# An antibody Fv against a Bacillaceae HMA domain

The target is an HMA domain-containing protein from Bacillaceae, and the binder is an antibody Fv, numbered sequentially along each chain. All structures and binding effects here are computed, not measured.

Target sequence: MMKAVLQIEPLGCAGCVKKIEDHLSQLNGVKSVNVFPQLGKVRMVFDQTKVNEERLEKTMSTLGFPVISIRN

Starting design: VH: EVQLQQSGPGLVKPSQTLSLTCAISGDSISSRVAWWNWIRQSPSRGLEWLGRTFVRYAQVNDYAVSVKSRITINPDTSKNQFSLQLNSVTPEDTAVYYCARLSYLIIGGRLYRRTDVWGQGTMVTVSS VL: QAVVTQPASVSGSPGQSITISCTGTSSDVLYSNGVSWYQQHPGKAPKLIIYEDSNRPSGISYRFSGSKSGNTASLTISGLQAEDEANYYCSSYGGGLSFGGGTKVTVL

The predicted pose of the binder on its target:
């Protein structure tokens, strides 16, 4: 299991937290997703043999939330 | 050193499309840490943010509500440029147009935002 | 949508300190959003002088300082000099940029 924190812009829109949580949680290998909207941080726990950071970043970009950095 | 060089016509007739281009040197339009903005300035409205684009894996655009129905910002990754198109212009669109980079810095886990590089400006007059 | 206000003008004599205010139109706008400040001389593009309330970009004089308390941000220019005569804009960041109307600084 691997941990990562994705940095995005702070969120102010209704439903953005749920949109992010729902789409990331559906990825095979993702175990938990916690969104901190005021800080713009998405904390993730995932199985690195099933999903990688590039896949997480691409998913976020497609949802309209560019990933500025990823910290492990 | 990052530089933004603007180009495009300075005179546009009413009802036509205003088109400008911003060329980027010293940075990539696909930077994970940058948005590419258009901002304009007129005596009547002062500085007015129009919109921005971010391009990495997918294009994400944000537009100001006041122009959202008429504006398009297009990145061109092969030329390292981005453009502004503003449709159906009127004399109220007369302004100096700037492109600008908003960049991120992360220090100690904190996100810092800076609109730190500006193009030279392009005076666009909308007149018959 | 974040909207900010500034005084139309501020003046001072060489060597003095002046302060320009920037106030959110809603009670918590600047409390929640970072503030930046720009200097603009006639015919020139705006130049970033303060970002995220109080940070100076490289090459910006220590005479420029920024602060924020609640819903009001301030730019202080100490040791006022003739070249400080310019327009100064605050902005708030909240998904886009909102600019104040600008403050003309006159050096007497």
């Amino acid at each position: 299991m691997m941990k990562a924190v994705l940095q995005i812009e702070p969120l102010g829109c209704a439903g953005c937290v749920k949109k992010i949580e729902d789409h990331l949680s559906q990825l095979n290998g993702v175990k938990s997703v916690n969104v901190f909207p005021q800080l713009g941080k998405v904390r993730m726990v995932f199985d690195q043999t099933k999903v990688n950071e590039e896949r997480l970043e691409k998913t976020m970009s497609t949802l309209g939330f560019p990933v500025i950095s990823i910290r492990n | 050193e990052v530089q933004l060089q603007q180009s495009g016509p300075g005179l546009v007739k009413p009802s036509q499309t205003l088109s400008l281009t911003c060329a980027i040197s010293g940075d990539s339009i696909s930077s994970r840490v940058a948005w590419w903005n258009w901002i304009r300035q007129s005596p009547s409205r002062g500085l007015e943010w129009l919109g921005r684009t971010f391009v990495r894996y997918a294009q994400v655009n944000d537009y100001a509500v006041s122009v959202k129905s008429r504006i398009t910002i297009n990145p061109d990754t092969s030329k390292n440029q981005f453009s502004l198109q503003l449709n159906s212009v009127t004399p109220e669109d007369t302004a100096v147009y700037y492109c600008a980079r908003l960049s991120y810095l992360i220090i100690g886990g904190r996100l810092y935002r800076r609109t730190d590089v500006w193009g030279q400006g392009t005076m666009v007059t909308v007149s018959s | 949508q974040a909207v900010v206000t500034q005084p139309a003008s501020v003046s001072g004599s060489p060597g003095q300190s002046i302060t320009i205010s920037c106030t959110g139109t809603s009670s918590d706008v600047l409390y929640s959003n970072g503030v930046s400040w720009y200097q603009q001389h006639p015919g020139k593009a705006p130049k970033l002088i303060i970002y995220e309330d109080s940070n100076r970009p490289s090459g910006i004089s220590y005479r420029f300082s920024g602060s924020k308390s609640g819903n009001t941000a301030s730019l202080t220019i100490s040791g006022l000099q003739a070249e400080d005569e310019a327009n100064y804009y605050c902005s708030s960041y909240g998904g886009g940029l909102s600019f104040g109307g600008g403050t003309k600084v006159t050096v007497l």

The heavy chain supplies most of the starting interface. Heavy R32 and R56 form salt bridges with target E57, while heavy Y57 and A58 lie along the same helix. Heavy W35, F54 and V60 gather around target P66. In CDR-H3, heavy Y104, I106 and L111 cover target Q7, E9 and I68, and the G109 backbone hydrogen-bonds to target K41. Target E9 also has polar contacts with heavy Y104, heavy R113 and light Y93.

Each mutant is made from, and compared with, the working design, meaning the best so far.

## Around target P10 and P66

Heavy V33→T + heavy L102→D + light N33→Q is predicted to bind more strongly than the starting design. Light Q33 reaches target P10, which the shorter asparagine did not. Heavy T33 only grazes target I68, as valine did, and position 102 stays out of steady contact. Target E9 loses its bonds to heavy R113 and light Y93. The P10 contact may help, but no replacement is tested alone. All three are carried forward.

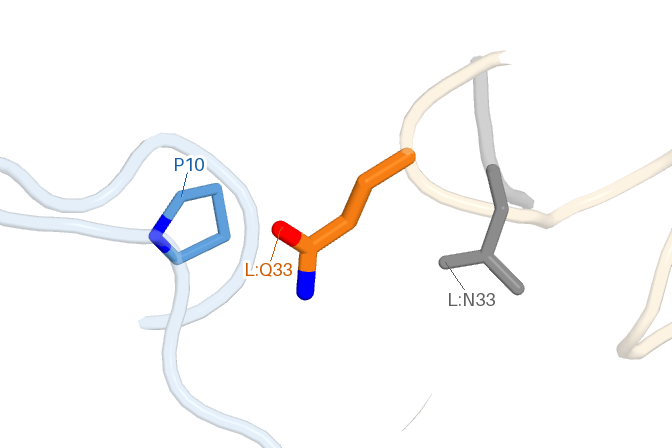
Light N33→Q beside target P10, with the old side chain gray, the new one orange and target residues blue. Only one of the repeated predictions is pictured each time, with dashes for its possible hydrogen bonds; the description keeps to bonds found in a majority of the models.

For heavy W35→F, the computed result is tighter binding. The smaller ring keeps target P66 and also packs against E9, suggesting a better fit between the two. F35 joins the working design.

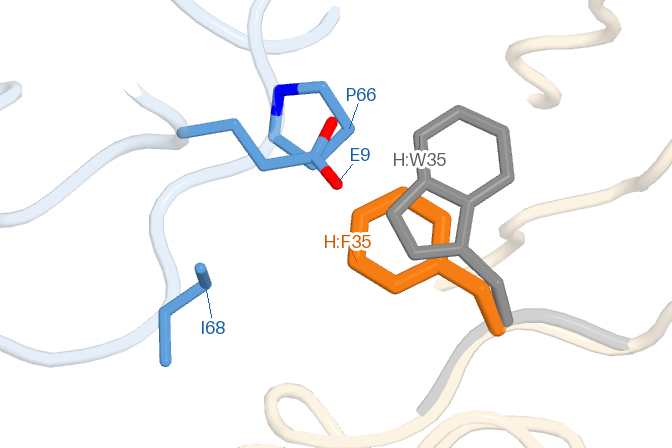
Heavy W35→F with target E9, P66 and I68.

## The target helix and its neighbors

Heavy F35→T + R56→Y + G109→D would seem to leave predicted affinity far lower. T35 has no steady contact, and Y56 gives up the salt bridge to target E57. D109 rests against target K41, but forms no salt bridge to replace glycine's backbone hydrogen bond. Any of these losses could contribute.

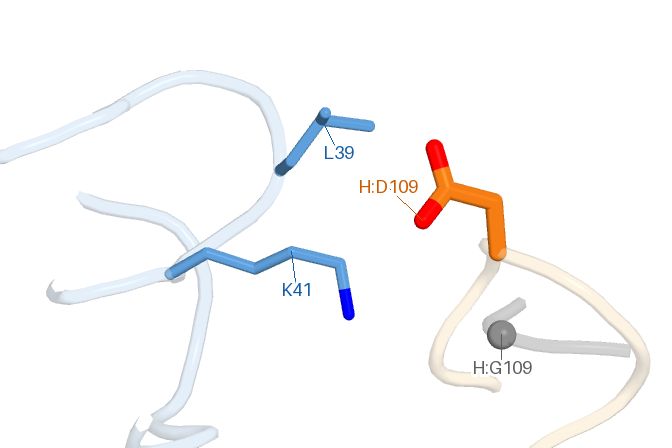
Heavy G109→D with target L39 and K41.

For heavy Y57→R + V60→G + Y104→G, the predicted effect on binding is strongly unfavorable. The model cannot place this mutant reliably, so its contacts are unknown. The replacements remove a ring from the target helix, a valine from target G64 and P66, and a ring from E9 and I68, plausibly too much packing to lose together.

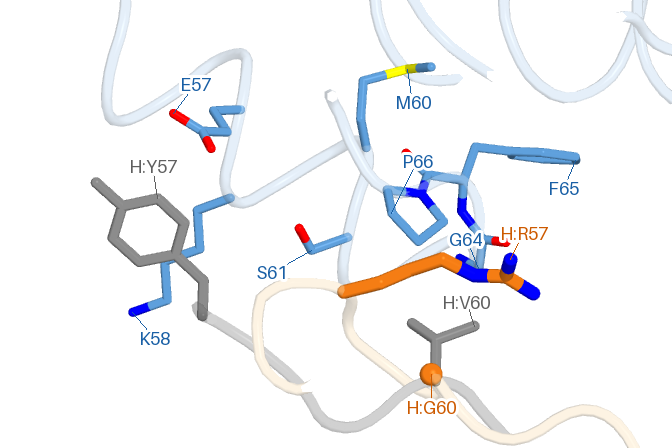
Heavy Y57→R + V60→G laid onto the earlier design's pose, with target E57, K58, S61, G64 and P66.

Heavy R32→S + Y57→W + G109→P is expected to bind less strongly than the working design. S32 hydrogen-bonds to the backbone of target I68, and W57 keeps the helix packing while adding a hydrogen bond to E57. However, proline has no backbone NH, and the bond from position 109 to target K41 disappears. Heavy I106 also leaves target Q7. The new bonds apparently do not cover the losses.

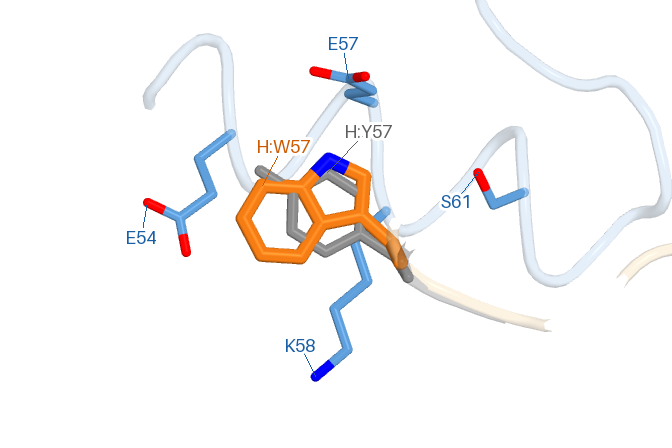
Heavy Y57→W with target E54, E57, K58 and S61.

Heavy R32→S + F35→Q + F54→V gives much weaker computed binding. S32 again bonds to the target I68 backbone, and Q35 trades ring packing for a hydrogen bond to target E9. V54 still touches target P66, but both aromatic rings beside that proline are gone. Proline stacks well against such rings, which may explain the drop.

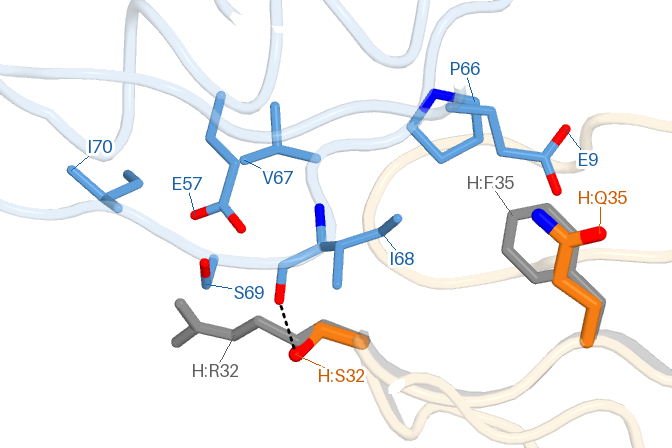
Heavy R32→S + F35→Q with target E9, E57, P66 and I68.

Heavy F54→V + I106→Q + L111→Q appears to lower predicted affinity sharply. No dependable pose emerges. Besides losing a ring at target P66, this mutant puts polar amides where hydrocarbon side chains covered target Q7 and I68, probably a poor match for the isoleucine.

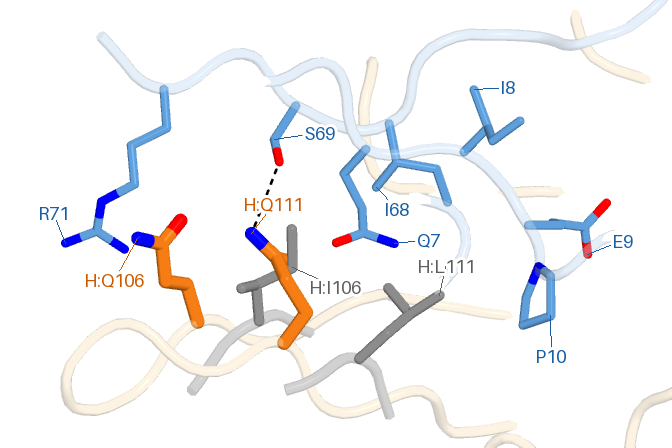
Heavy L111→Q + I106→Q with target Q7, E9, I68 and S69.

For heavy R56→K, the prediction is neutral. Lysine loses the packing and salt bridge with target E57 and makes a backbone hydrogen bond with S61 instead. That salt bridge therefore seems dispensable, at least with a flexible, positive side chain in place. The working design keeps R56.

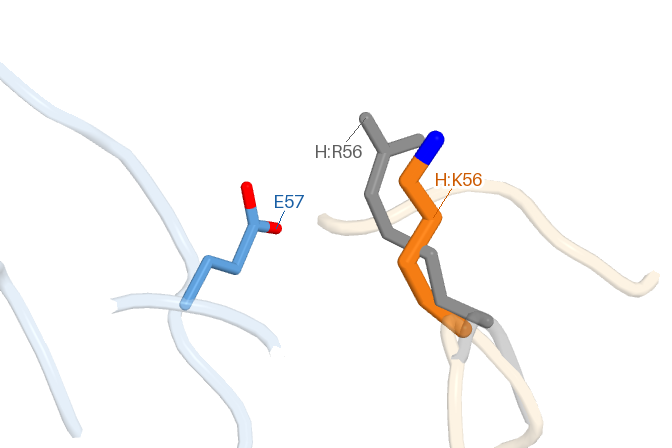
Heavy R56→K with target E57.

Heavy R32→S + Y57→K + V60→A is modelled as binding far less strongly. K57 touches only target E57, whereas tyrosine also spanned E54 and K58. A60 falls short of target G64 and P66, and S32 merely brushes V67 and I68. Reduced packing at all three sites is a likely cause.

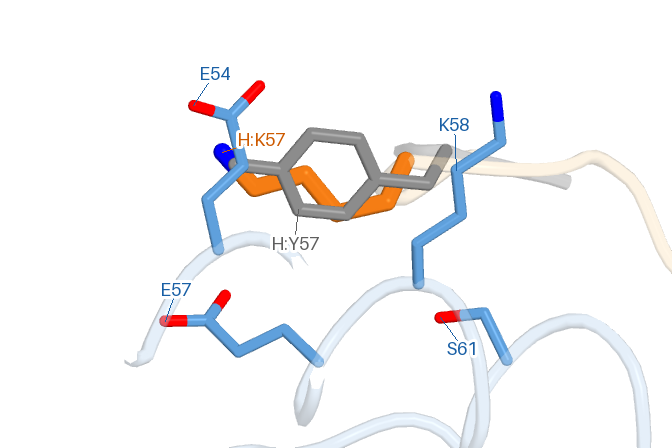
Heavy Y57→K with target E54, E57, K58 and S61.

## Target E9 and I68

For heavy A58→L + Y104→F + L111→Y, computed binding is much weaker. L58 stays on target S61, Y111 spreads onto E9 and P10, and heavy R113 regains its salt bridge with E9. F104 keeps target I68 but, lacking the hydroxyl, loses its hold on E9. That loss may matter, although the two bulkier replacements could also be responsible.

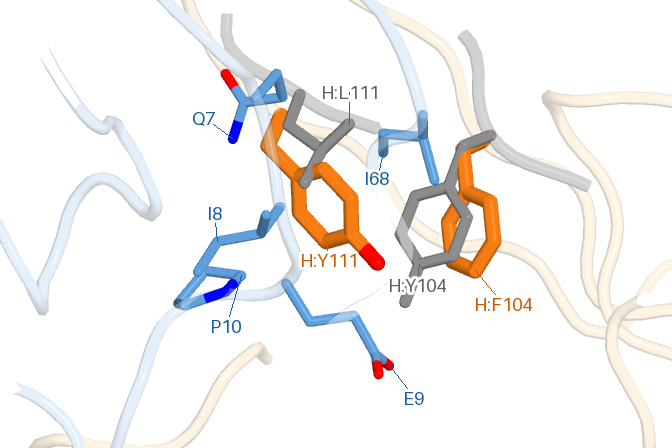
Heavy L111→Y + Y104→F with target Q7, E9, P10 and I68.

Heavy Y104→R seems to leave predicted affinity far lower. Arginine forms a salt bridge with target E9 and still touches I68, but the packing on E9 goes, and heavy L111 loses target Q7. This isolated replacement suggests that complementary charge cannot stand in for tyrosine's ring and hydroxyl.

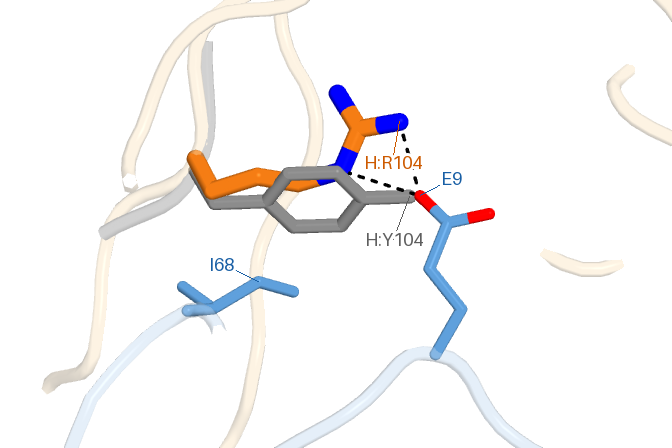
Heavy Y104→R with target E9 and I68.

For heavy R52→K + heavy Y104→K + light Y93→I, the binding prediction is very unfavorable. The mutant's placement is uncertain. In the working design, heavy R52 forms a salt bridge with target E9, Y104 hydrogen-bonds to it and light Y93 grazes it. Lysines offer the right charge, but perhaps not the right shape.

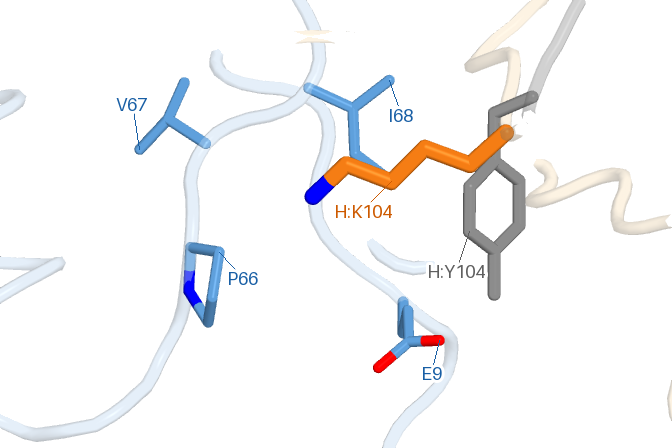
Heavy Y104→K laid onto the earlier design's pose, with target E9, P66, V67 and I68.

Heavy R52→L + R56→Y + L111→Q is predicted to bind far less strongly than the working design. Again there is no trustworthy pose. The mutant removes positive partners of target E9 and E57 and makes a contact with I68 polar; these effects cannot be separated.

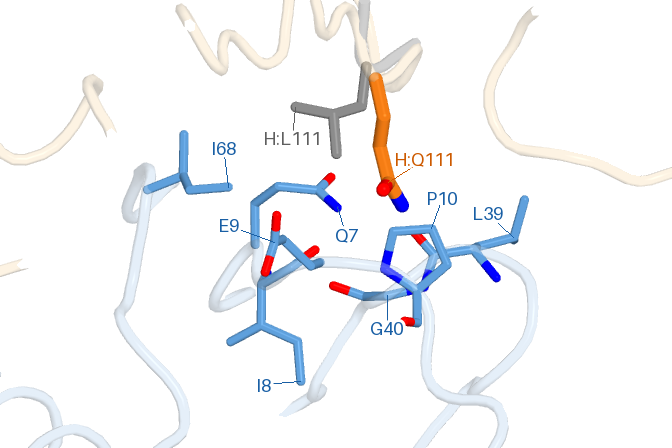
Heavy L111→Q laid onto the earlier design's pose, with target Q7, E9, P10 and I68.

## The rim around target E57, I68 and Q7

Heavy R32→H yields weaker computed binding. Arginine packs against target I68, while histidine only skims V67 and I68. The shorter, mostly neutral side chain probably lacks the reach needed here.

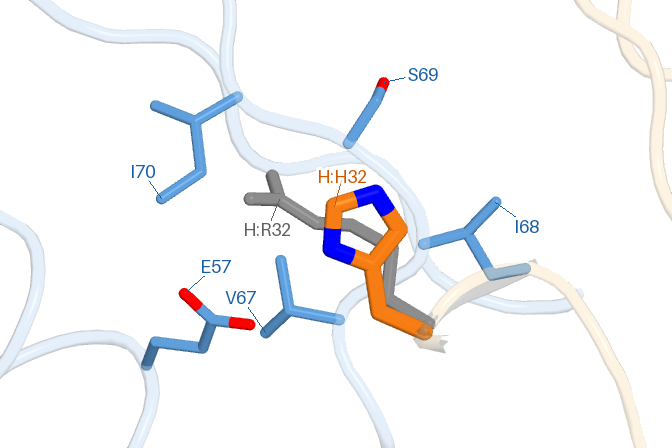
Heavy R32→H with target E57, V67 and I68.

Heavy R56→Y alone appears to reduce predicted affinity. Tyrosine loses the salt bridge and makes only glancing contact with target E57 and S61. Since lysine is tolerated without that bridge, positive charge or flexibility may matter more than the particular bond.

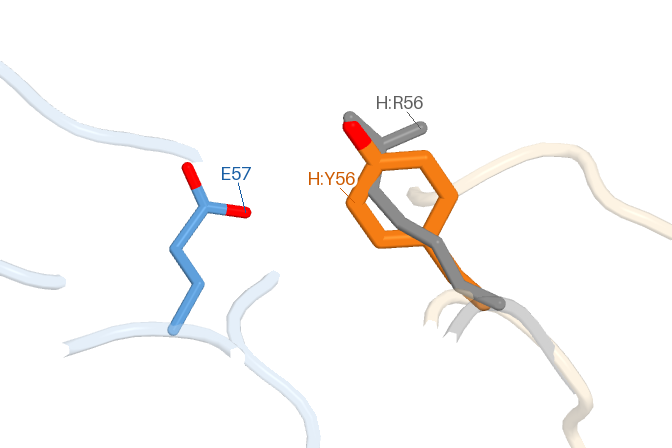
Heavy R56→Y with target E57.

For heavy S31→K + F54→Y + I106→V, the predicted effect is favorable. Y54 keeps an aromatic ring on target P66, V106 only lightly touches Q7 and S69, and K31, like serine, has no steady contact. These contacts do not explain the gain. All three replacements are kept.

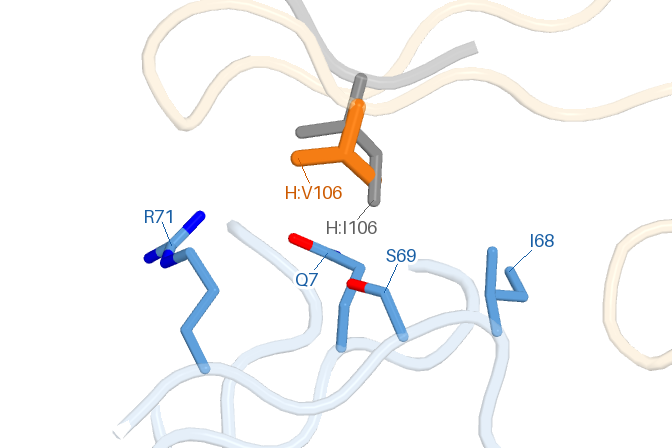
Heavy I106→V with target Q7, I68, S69 and R71.

## What the target wants

The best design carries heavy S31→K + V33→T + W35→F + F54→Y + L102→D + I106→V and light N33→Q. It is predicted to bind far more strongly than the start, with a confidently modelled interface.

Final design: VH: EVQLQQSGPGLVKPSQTLSLTCAISGDSISKRTAFWNWIRQSPSRGLEWLGRTYVRYAQVNDYAVSVKSRITINPDTSKNQFSLQLNSVTPEDTAVYYCARDSYLVIGGRLYRRTDVWGQGTMVTVSS VL: QAVVTQPASVSGSPGQSITISCTGTSSDVLYSQGVSWYQQHPGKAPKLIIYEDSNRPSGISYRFSGSKSGNTASLTISGLQAEDEANYYCSSYGGGLSFGGGTKVTVL

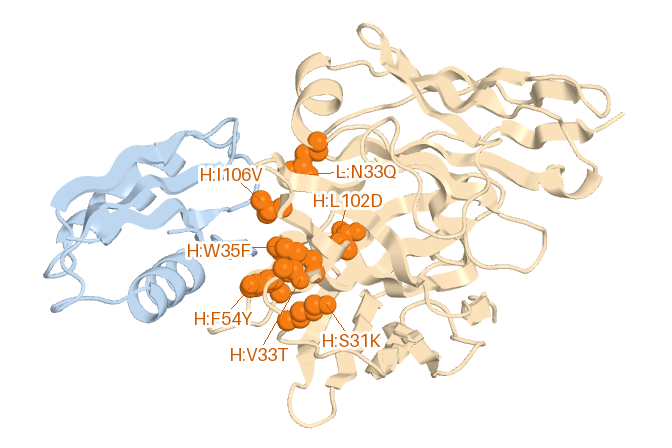
The final complex, with the target pale blue, the binder pale orange and side chains that differ from the start as orange spheres.

The predictions favor aromatic packing supported by positive charge. At target E9 and I68, they favor heavy Y104, with R52 pairing with the glutamate and L111 covering Q7 and I68. At target P66, they favor heavy F35, an aromatic ring at 54 and V60. Along the helix, they favor heavy Y57, arginine or lysine at 56, and R32, which in the final model links target E57 with V67 and I68. Heavy G109 at target K41 and light Q33 at P10 complete the edges.

The clearest replacements to avoid, each predicted to weaken binding on its own, are heavy Y104→R, R32→H and R56→Y. Combined mutants also argue, less directly, against stripping rings from around target P66 or trading packing for an extra polar bond.